Editing a minibinder against a diphthamide synthesis protein

The target is a diphthamide synthesis protein from Methanomicrobiaceae, possibly a single domain of it.

Target sequence: ATGADEILFVGTGVFHPTGIQLATHARVVALDPFTGEARIVDASRLVRRRAAVMAKAQDAASFGIIVSTKSGQQRMELARRLVALSDRAFLVAMREVSPAGMLDLGFGAYVNTACPRLAYDDQVRFPVPVLTPPEFEILCGARAWEDYAIDEYLAP

Starting binder sequence: QFEFDFGDETETITIKKSEEPEVIAALIERYKELDKEVQEKAKELGEDLELNLVIMFHKNNILKASLLIYDYKKGTHRWTPPIIVNIQ

The two are predicted to dock like this:
Amino acid sequence: ATGADEILFVGTGVFHPTGIQLATHARVVALDPFTGEARIVDASRLVRRRAAVMAKAQDAASFGIIVSTKSGQQRMELARRLVALSDRAFLVAMREVSPAGMLDLGFGAYVNTACPRLAYDDQVRFPVPVLTPPEFEILCGARAWEDYAIDEYLAP
Amino acid sequence: QFEFDFGDETETITIKKSEEPEVIAALIERYKELDKEVQEKAKELGEDLELNLVIMFHKNNILKASLLIYDYKKGTHRWTPPIIVNIQ
């Protein structure tokens, strides 16, 4: 169980306070410190949007597990674990993650272990679904839906 | 008058309940100063960092404040050691 019941997130971003709410299950209020505006964080819209992406990926014949040559080795171990979850998962090393590269490689979906925001911010520009590691784990039965997280490194 | 440093070690203070708003305001002001400095340096160096203050409210009149620092180029993050505030 979490140690905190309520959290005040101070900053202007939307992505990370949503991740904190999902990781802690606390009531999260996001405060913009420059305007003084505050809002209660509700991750349900994000989760619904990601569920739609996951549904499209469910039927993919193959998955490209992306490892960035720029991000270093700490996420290579994660990538190897993800590849091991499915006979249809293949490791793909990329310097620049791009829509054209995805079309050229031809996987039905991808799993991003590079910059975590790439799957969330850029999905509309990609020709096929791009999943996060927790989302791929859910598709493969290695993680329960109730344990949905935006990225395993965001939890305090 | 509270001054905070989100440094390398956990810091613990005890305050009166009447001082809680002043402490939260001081934490927010320190965050704004640090964020400005970090963003100016990141722009000069071509880095992509996000700095956020997170204040966690626990039972028994304890709050903990920490900075979440996210490096978008590396895809990594870290939390600063917390400032622990005991409210009496």
């Amino acid at each position: 169980a979490t140690g905190a019941d309520e959290i005040l997130f101070v900053g202007t971003g939307v992505f990370h306070p949503t991740g904190i709410q999902l990781a802690t299950h606390a009531r999260v209020v996001a405060l913009d410190p420059f305007t003084g505006e505050a809002r209660i964080v509700d991750a349900s819209r994000l989760v619904r949007r990601r569920a739609a992406v996951m549904a499209k990926a469910q039927d993919a014949a193959s998955f490209g597990i992306i490892v960035s040559t720029k991000s270093g080795q700490q996420r290579m171990e994660l990538a190897r674990r993800l590849v091991a979850l499915s006979d249809r998962a293949f490791l793909v090393a990329m310097r620049e993650v791009s829509p054209a590269g995805m079309l050229d490689l031809g996987f039905g979906a991808y799993v991003n272990t590079a910059c975590p925001r790439l799957a969330y911010d850029d999905q509309v520009r990609f020709p096929v679904p791009v999943l996060t590691p927790p989302e791929f784990e859910i598709l493969c039965g290695a993680r329960a839906w109730e344990d949905y997280a935006i990225d395993e490194y965001l939890a305090p | 008058q509270f001054e905070f440093d989100f440094g390398d070690e956990t810091e613990t203070i005890t305050i009166k309940k009447s001082e809680e708003p002043e402490v939260i305001a001081a934490l927010i002001e320190r965050y704004k100063e640090l964020d400005k400095e970090v963003q100016e340096k990141a722009k000069e160096l071509g880095e992509d960092l996000e700095l956020n203050l997170v204040i966690m409210f626990h039972k028994n009149n304890i709050l903990k404040a920490s900075l979440l620092i996210y490096d978008y180029k590396k895809g990594t993050h870290r939390w600063t050691p917390p400032i622990i505030v005991n409210i009496q």

Every structure here, and every gain, loss or tie in binding, is a computational estimate rather than a measurement.

Design 1. Y70L edits the binder's third strand, where the tyrosine rests against target H16. Computed binding stays about level with the parent, the best design so far, which for now is the starting binder. The leucine leans on neighboring target F15 instead, so one nonpolar contact may substitute for another. The parent keeps Y70.

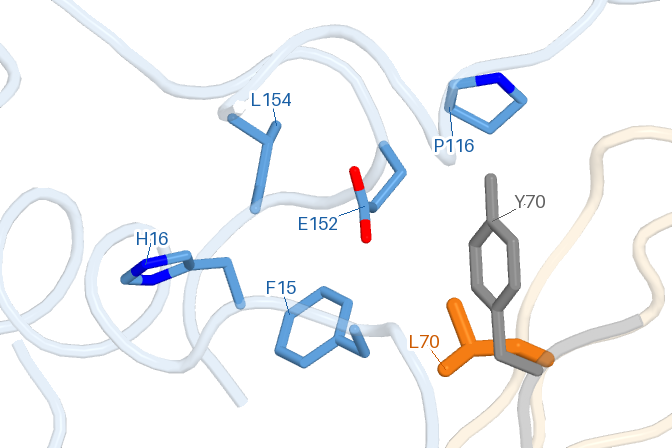
Y70L near target F15 and H16, with the old side chain in gray, the new one in orange and target residues in blue. In every panel, a dashed line is a polar contact in that particular model; the text follows the consensus of the predictions, so the two can differ.

Design 2. H77E replaces a fourth-strand histidine that hydrogen bonds to the backbone of target Y153 and lies against Y153 and L154. The design performs much like the parent in silico and is set aside. The glutamate only grazes target E152 and L154, suggesting that the histidine's contacts contribute little.

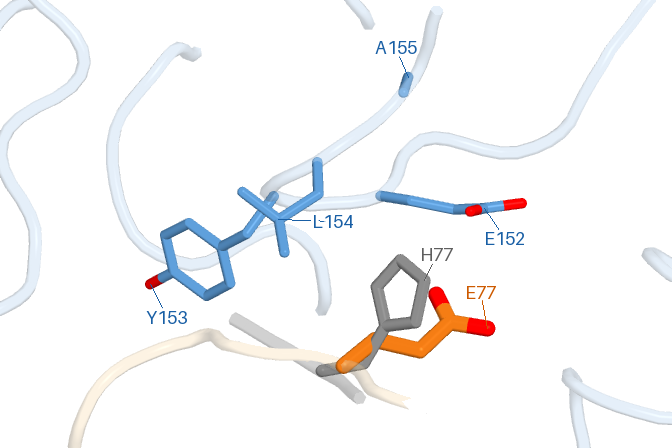
H77E beside target E152, Y153, L154 and A155.

Design 3. F57V falls in the binder's second strand. The phenylalanine pairs its backbone with target D5 and E6, and its ring lies on E6. The edit is predicted to weaken binding severely and is rejected. No reliable binding arrangement emerges, so new contacts cannot be described. Valine can make the same backbone hydrogen bonds, which suggests that the large ring matters, either for covering the target or for supporting the binder's fold.

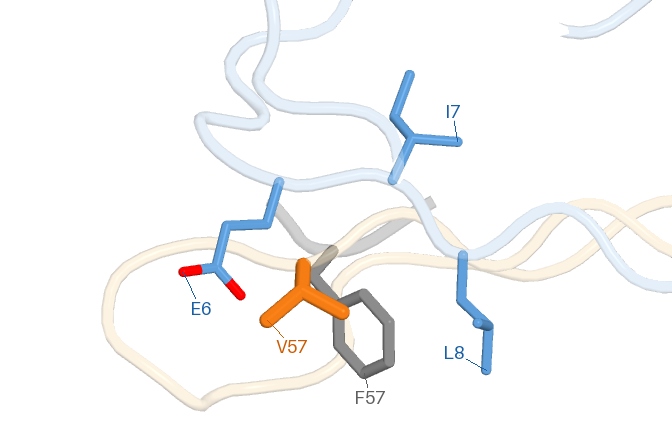
F57V with target E6, I7 and L8.

Design 4. H58S changes the next residue along, a histidine that contacts target G3 and A4 and hydrogen bonds to the G3 backbone. Computed binding hardly moves, and H58 stays. The small serine scarcely reaches either residue, so the histidine's hold on this target loop seems dispensable in this parent.

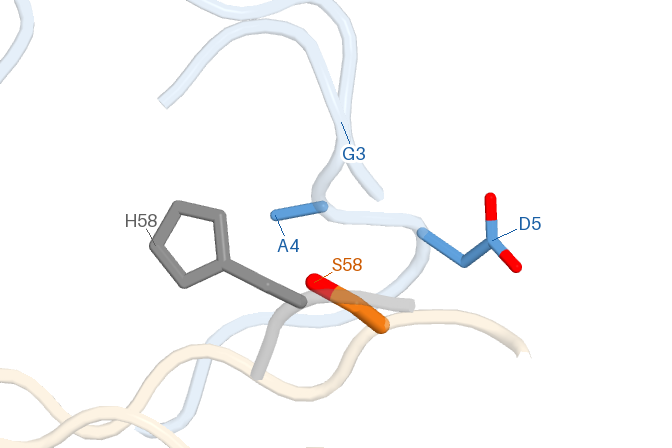
H58S next to target G3, A4 and D5.

Design 5. K59I alters the loop after the second strand, where the binder's lysine sits against target D5. The design is predicted to bind about as tightly as the parent and is not kept. Isoleucine makes only glancing contact with D5. Although lysine and aspartate carry opposite charges, that pairing appears to add little here.

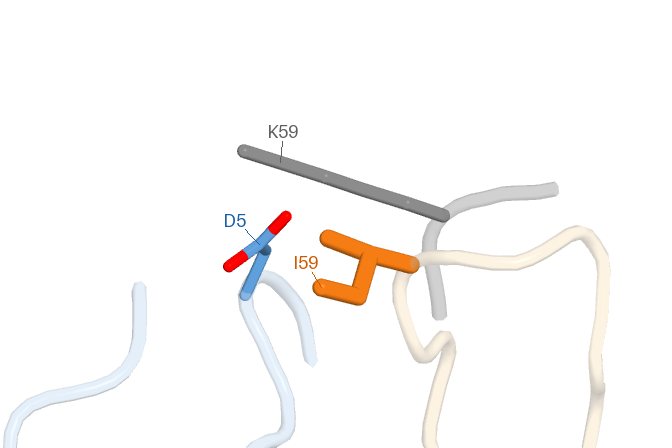
K59I and target D5.

Design 6. H58Y puts a larger ring in place of the histidine that touches target G3 and A4 and bonds to the G3 backbone. The predicted effect is neutral, leaving the parent unchanged. Tyrosine lies against both residues without the hydrogen bond. As with serine, the complex seems able to do without that bond.

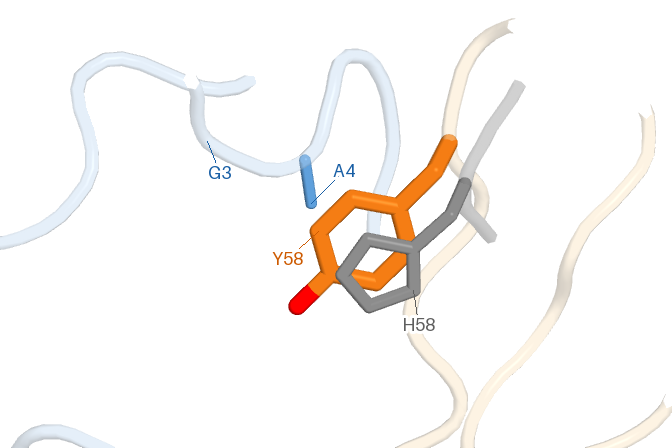
H58Y alongside target G3 and A4.

Design 7. I28M edits the binder's first helix, where isoleucine presses on target V10. Computed binding goes down, and the edit is discarded. Methionine still meets V10 and also reaches target L31, but binder K32 loses contact with target F34, and binder Y72 no longer lies against target R117. A longer, more flexible side chain may seat the helix less well than branched isoleucine does, despite its extra reach.

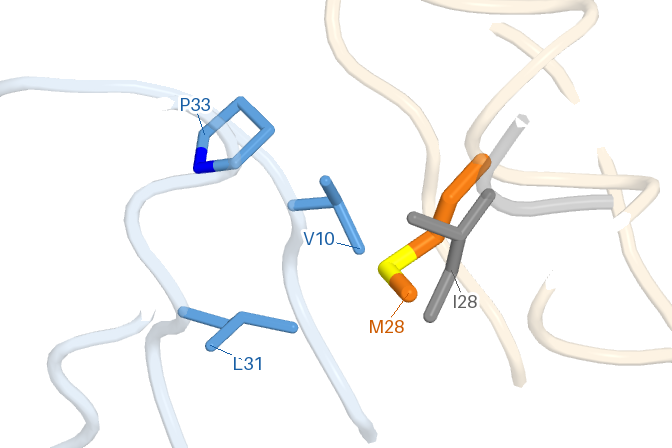
I28M among target V10, L31 and P33.

Design 8. K74R swaps one positive residue for another at a binder loop position with no lasting target contact. It neither outperforms nor underperforms the parent in silico, and K74 remains. Arginine also stays clear of the target, which probably explains the tie.

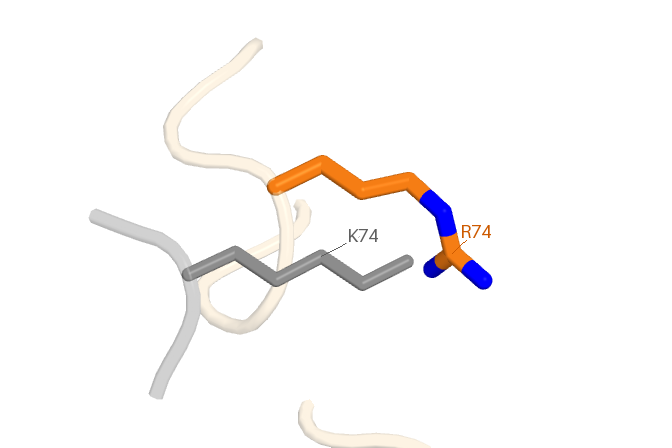
K74R, with no target residue near enough to be drawn.

Design 9. N52G removes the side chain of a second-strand asparagine that rests on target F9. The design is predicted to bind more tightly and becomes the new parent. Glycine only brushes target F9 and V10, but the surrounding interface shifts. Binder E50 gains a hydrogen bond to target H16, binder K59 gains a backbone hydrogen bond to target D5, and binder L63 meets target G3, while some contacts fade, including that of binder V54 with target F9. Removing a polar side chain from beside an aromatic ring may let the two proteins settle together more comfortably.

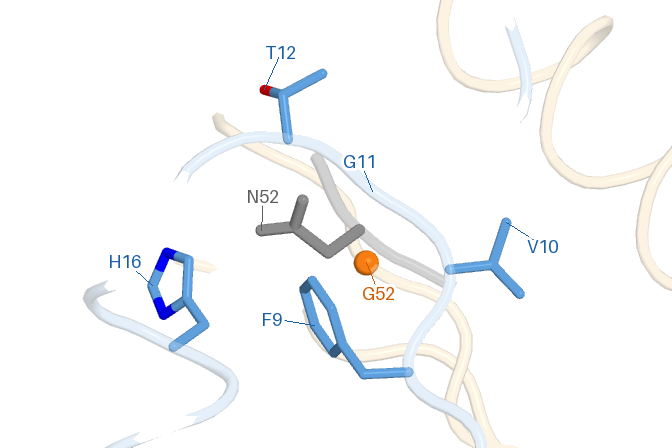
N52G near target F9, V10, G11, T12 and H16.

Design 10. M56R, made on the N52G parent, replaces a second-strand methionine nestled among target A4, I7 and P156. The edit is predicted to destabilize the complex and is dropped. Of those partners, arginine keeps only I7. Binder K59, L63 and K64 also lose their contacts with the start of the target chain. The likely cause is that a charged group fits poorly in a nonpolar patch that methionine fills well.

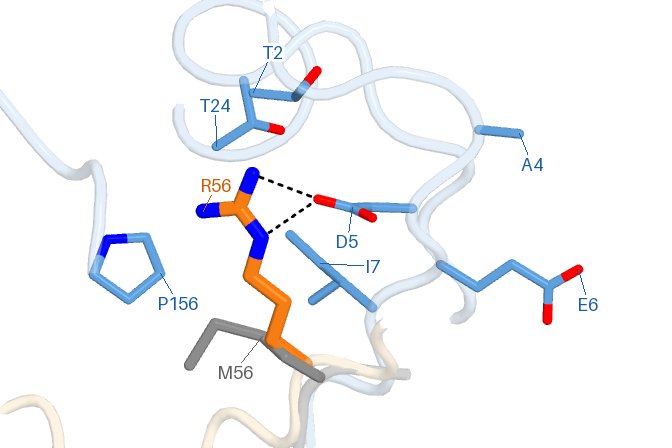
M56R surrounded by target residues including A4, I7 and P156.

Design 11. H58F replaces the histidine that, in this parent, hydrogen bonds to the backbone of target G3. The design underperforms in silico, so H58 is retained. Phenylalanine lies against target G3 and A4 without that bond, and binder K59, L63 and K64 lose their links to target D5, G3 and T2, respectively. Serine and tyrosine also gave up the bond, at no predicted cost, so its loss alone is a poor explanation. Either the wholly nonpolar ring or the different parent could be responsible.

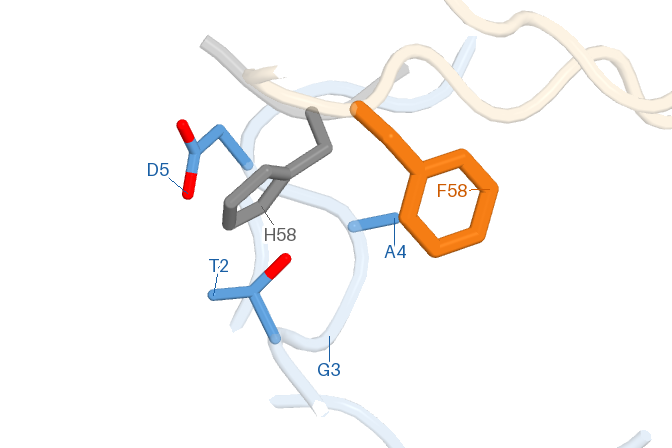
H58F beside target T2, G3, A4 and D5.

Design 12. E50D shortens a second-strand glutamate that hydrogen bonds to target H16 and forms a salt bridge with target R117. Computed binding is essentially unchanged, and the parent stands. Aspartate keeps the bond to H16 but not the salt bridge, suggesting that this charge pair is worth little.

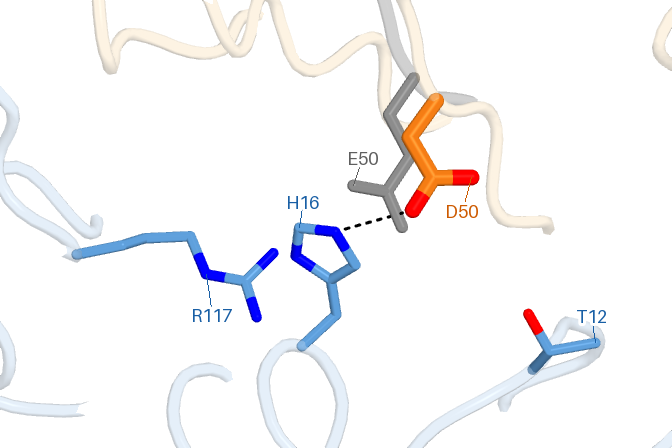
E50D with target T12, H16 and R117.

Design 13. E50Q keeps the length of the same glutamate, the partner of target H16 and R117, but removes its charge. The edit is predicted neither to strengthen nor to weaken binding, and it is not adopted. Glutamine loses both interactions and just skims target T12. Together with the aspartate result, this implies that neither polar link is essential, perhaps because water can satisfy these groups about as well.

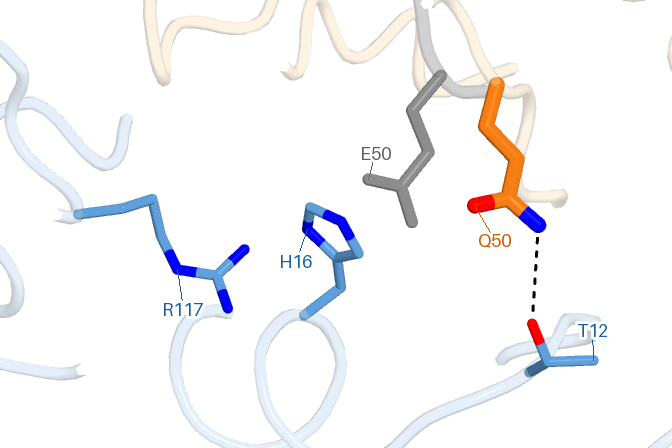
E50Q with target T12, H16 and R117.

Design 14. W79Y changes a fourth-strand tryptophan that covers target I20, A155 and P156 and hydrogen bonds to the backbone of target L154. The design ties with the parent in silico, and W79 stays. Tyrosine loses I20 but preserves the rest, so a smaller aromatic with a hydrogen bond donor seems sufficient. The contacts of binder K59, L63 and K64 vanish here too, which cautions against blaming their loss for the declines in designs 10 and 11.

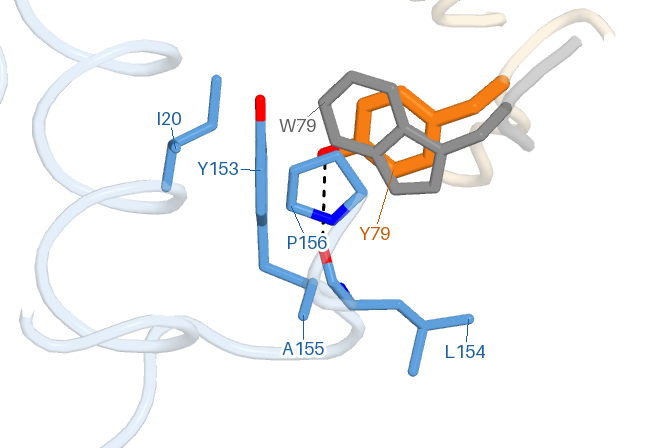
W79Y near target I20, L154, A155 and P156.

Design 15. Y31N edits the binder's first helix, where the tyrosine spreads across target V10, G11 and P33. The design is predicted to bind more weakly and is left behind. Asparagine retains only a faint contact with V10. A short polar side chain probably cannot replace the broad ring that covers this nonpolar surface.

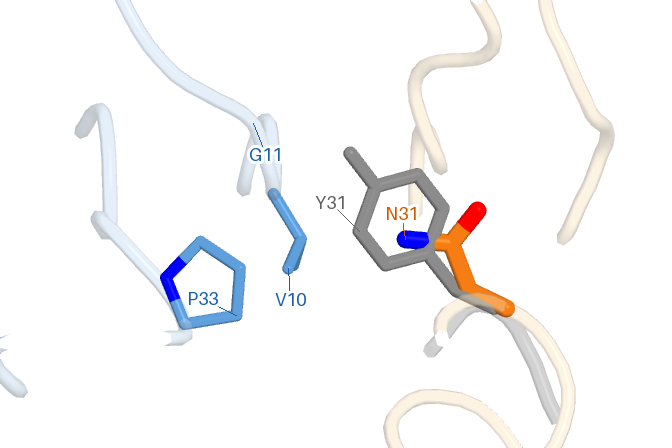
Y31N facing target V10, G11 and P33.

Design 16. Y72K replaces a binder loop tyrosine that lies against target R117 and hydrogen bonds to it. Computed binding goes up, and the design, now N52G+Y72K, becomes the parent. The lysine makes no persistent contact with the target, so the contacts do not explain the gain. Tyrosine may have imposed an awkward fit that a flexible, water-exposed side chain relieves, but that is conjecture.

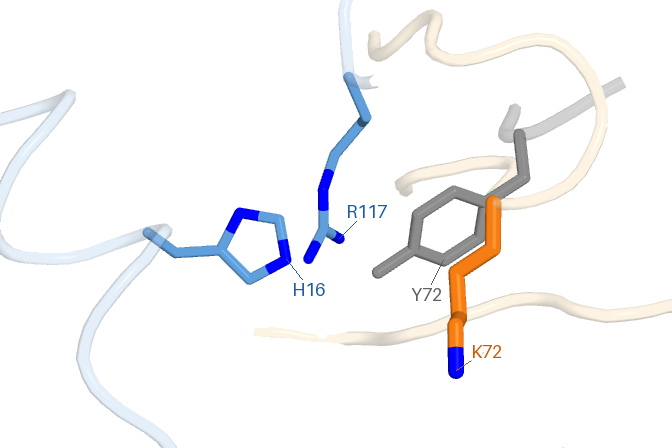
Y72K near target H16 and R117.

Design 17. K59R edits the binder loop lysine that now makes a backbone hydrogen bond to target D5. The predicted stability of the complex is about the same, so the edit is not carried forward. Arginine keeps the bond. With isoleucine also tolerated earlier, the identity of this side chain seems to matter little.

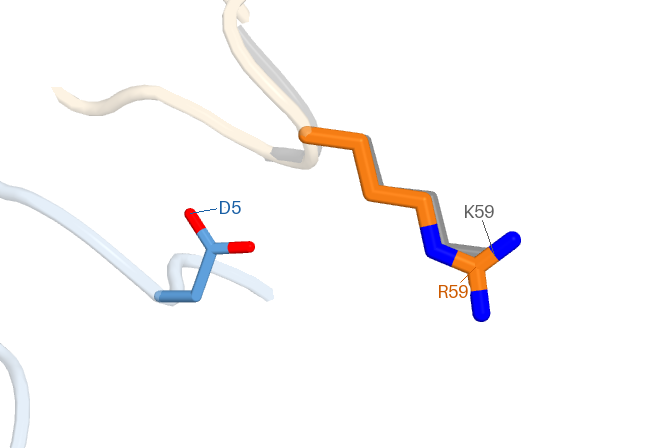
K59R and target D5.

Design 18. L53G removes the side chain of a second-strand leucine that pairs backbone to backbone with target V10 and presses against it. Computed binding goes down sharply, and the edit is rejected. The binder adopts a different position, with glycine only lightly touching target F9, V10 and G11. Losing the nonpolar contact while making the backbone more flexible probably undoes the strand pairing. Glycine thus has opposite predicted effects at neighboring positions 52 and 53, whose side chains would point to opposite faces of the strand.

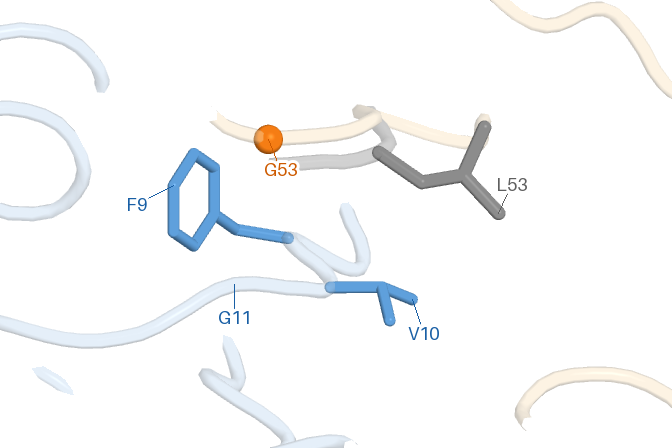
L53G beside target F9, V10 and G11.

The best design overall is N52G+Y72K, which is predicted to bind more tightly than the starting binder and has a confidently modelled interface.

Final binder sequence: QFEFDFGDETETITIKKSEEPEVIAALIERYKELDKEVQEKAKELGEDLELGLVIMFHKNNILKASLLIYDKKKGTHRWTPPIIVNIQ

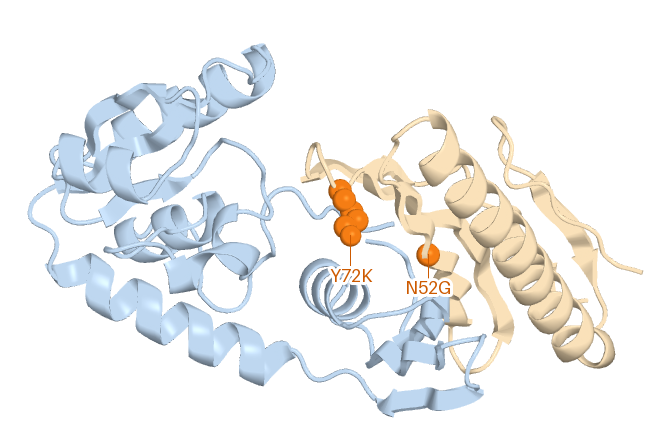
The whole final complex, with the target in pale blue, the binder in pale orange and the side chains that differ from the start as orange spheres.

The predictions favor a binder that lays a strand alongside the target's D5 to V10 stretch. Binder L53, I55 and F57 make the backbone pairing, with their side chains on target V10, L8 and E6. The largest predicted losses come from shrinking L53 or F57, so these positions appear to need a substantial hydrophobic residue and a large ring, respectively; I55 was not varied. Around that strand, the models prefer nonpolar M56 against target A4, I7 and P156, branched I28 on target V10, and aromatic Y31 over target V10, G11 and P33. They also favor glycine over asparagine at binder position 52 and, for unclear reasons, lysine over tyrosine at 72.

Binder positions 50, 59, 70, 74 and 77 tolerate the replacements tried, and 79 accepts either tryptophan or tyrosine. The predictions argue against glycine at 53, valine at 57, a positive charge at 56, a small polar residue at 31, methionine at 28 and, at least alongside N52G, phenylalanine at 58. Overall, they reward an intact strand pairing with well-fitted nonpolar side chains more than salt bridges or hydrogen bonds at the rim.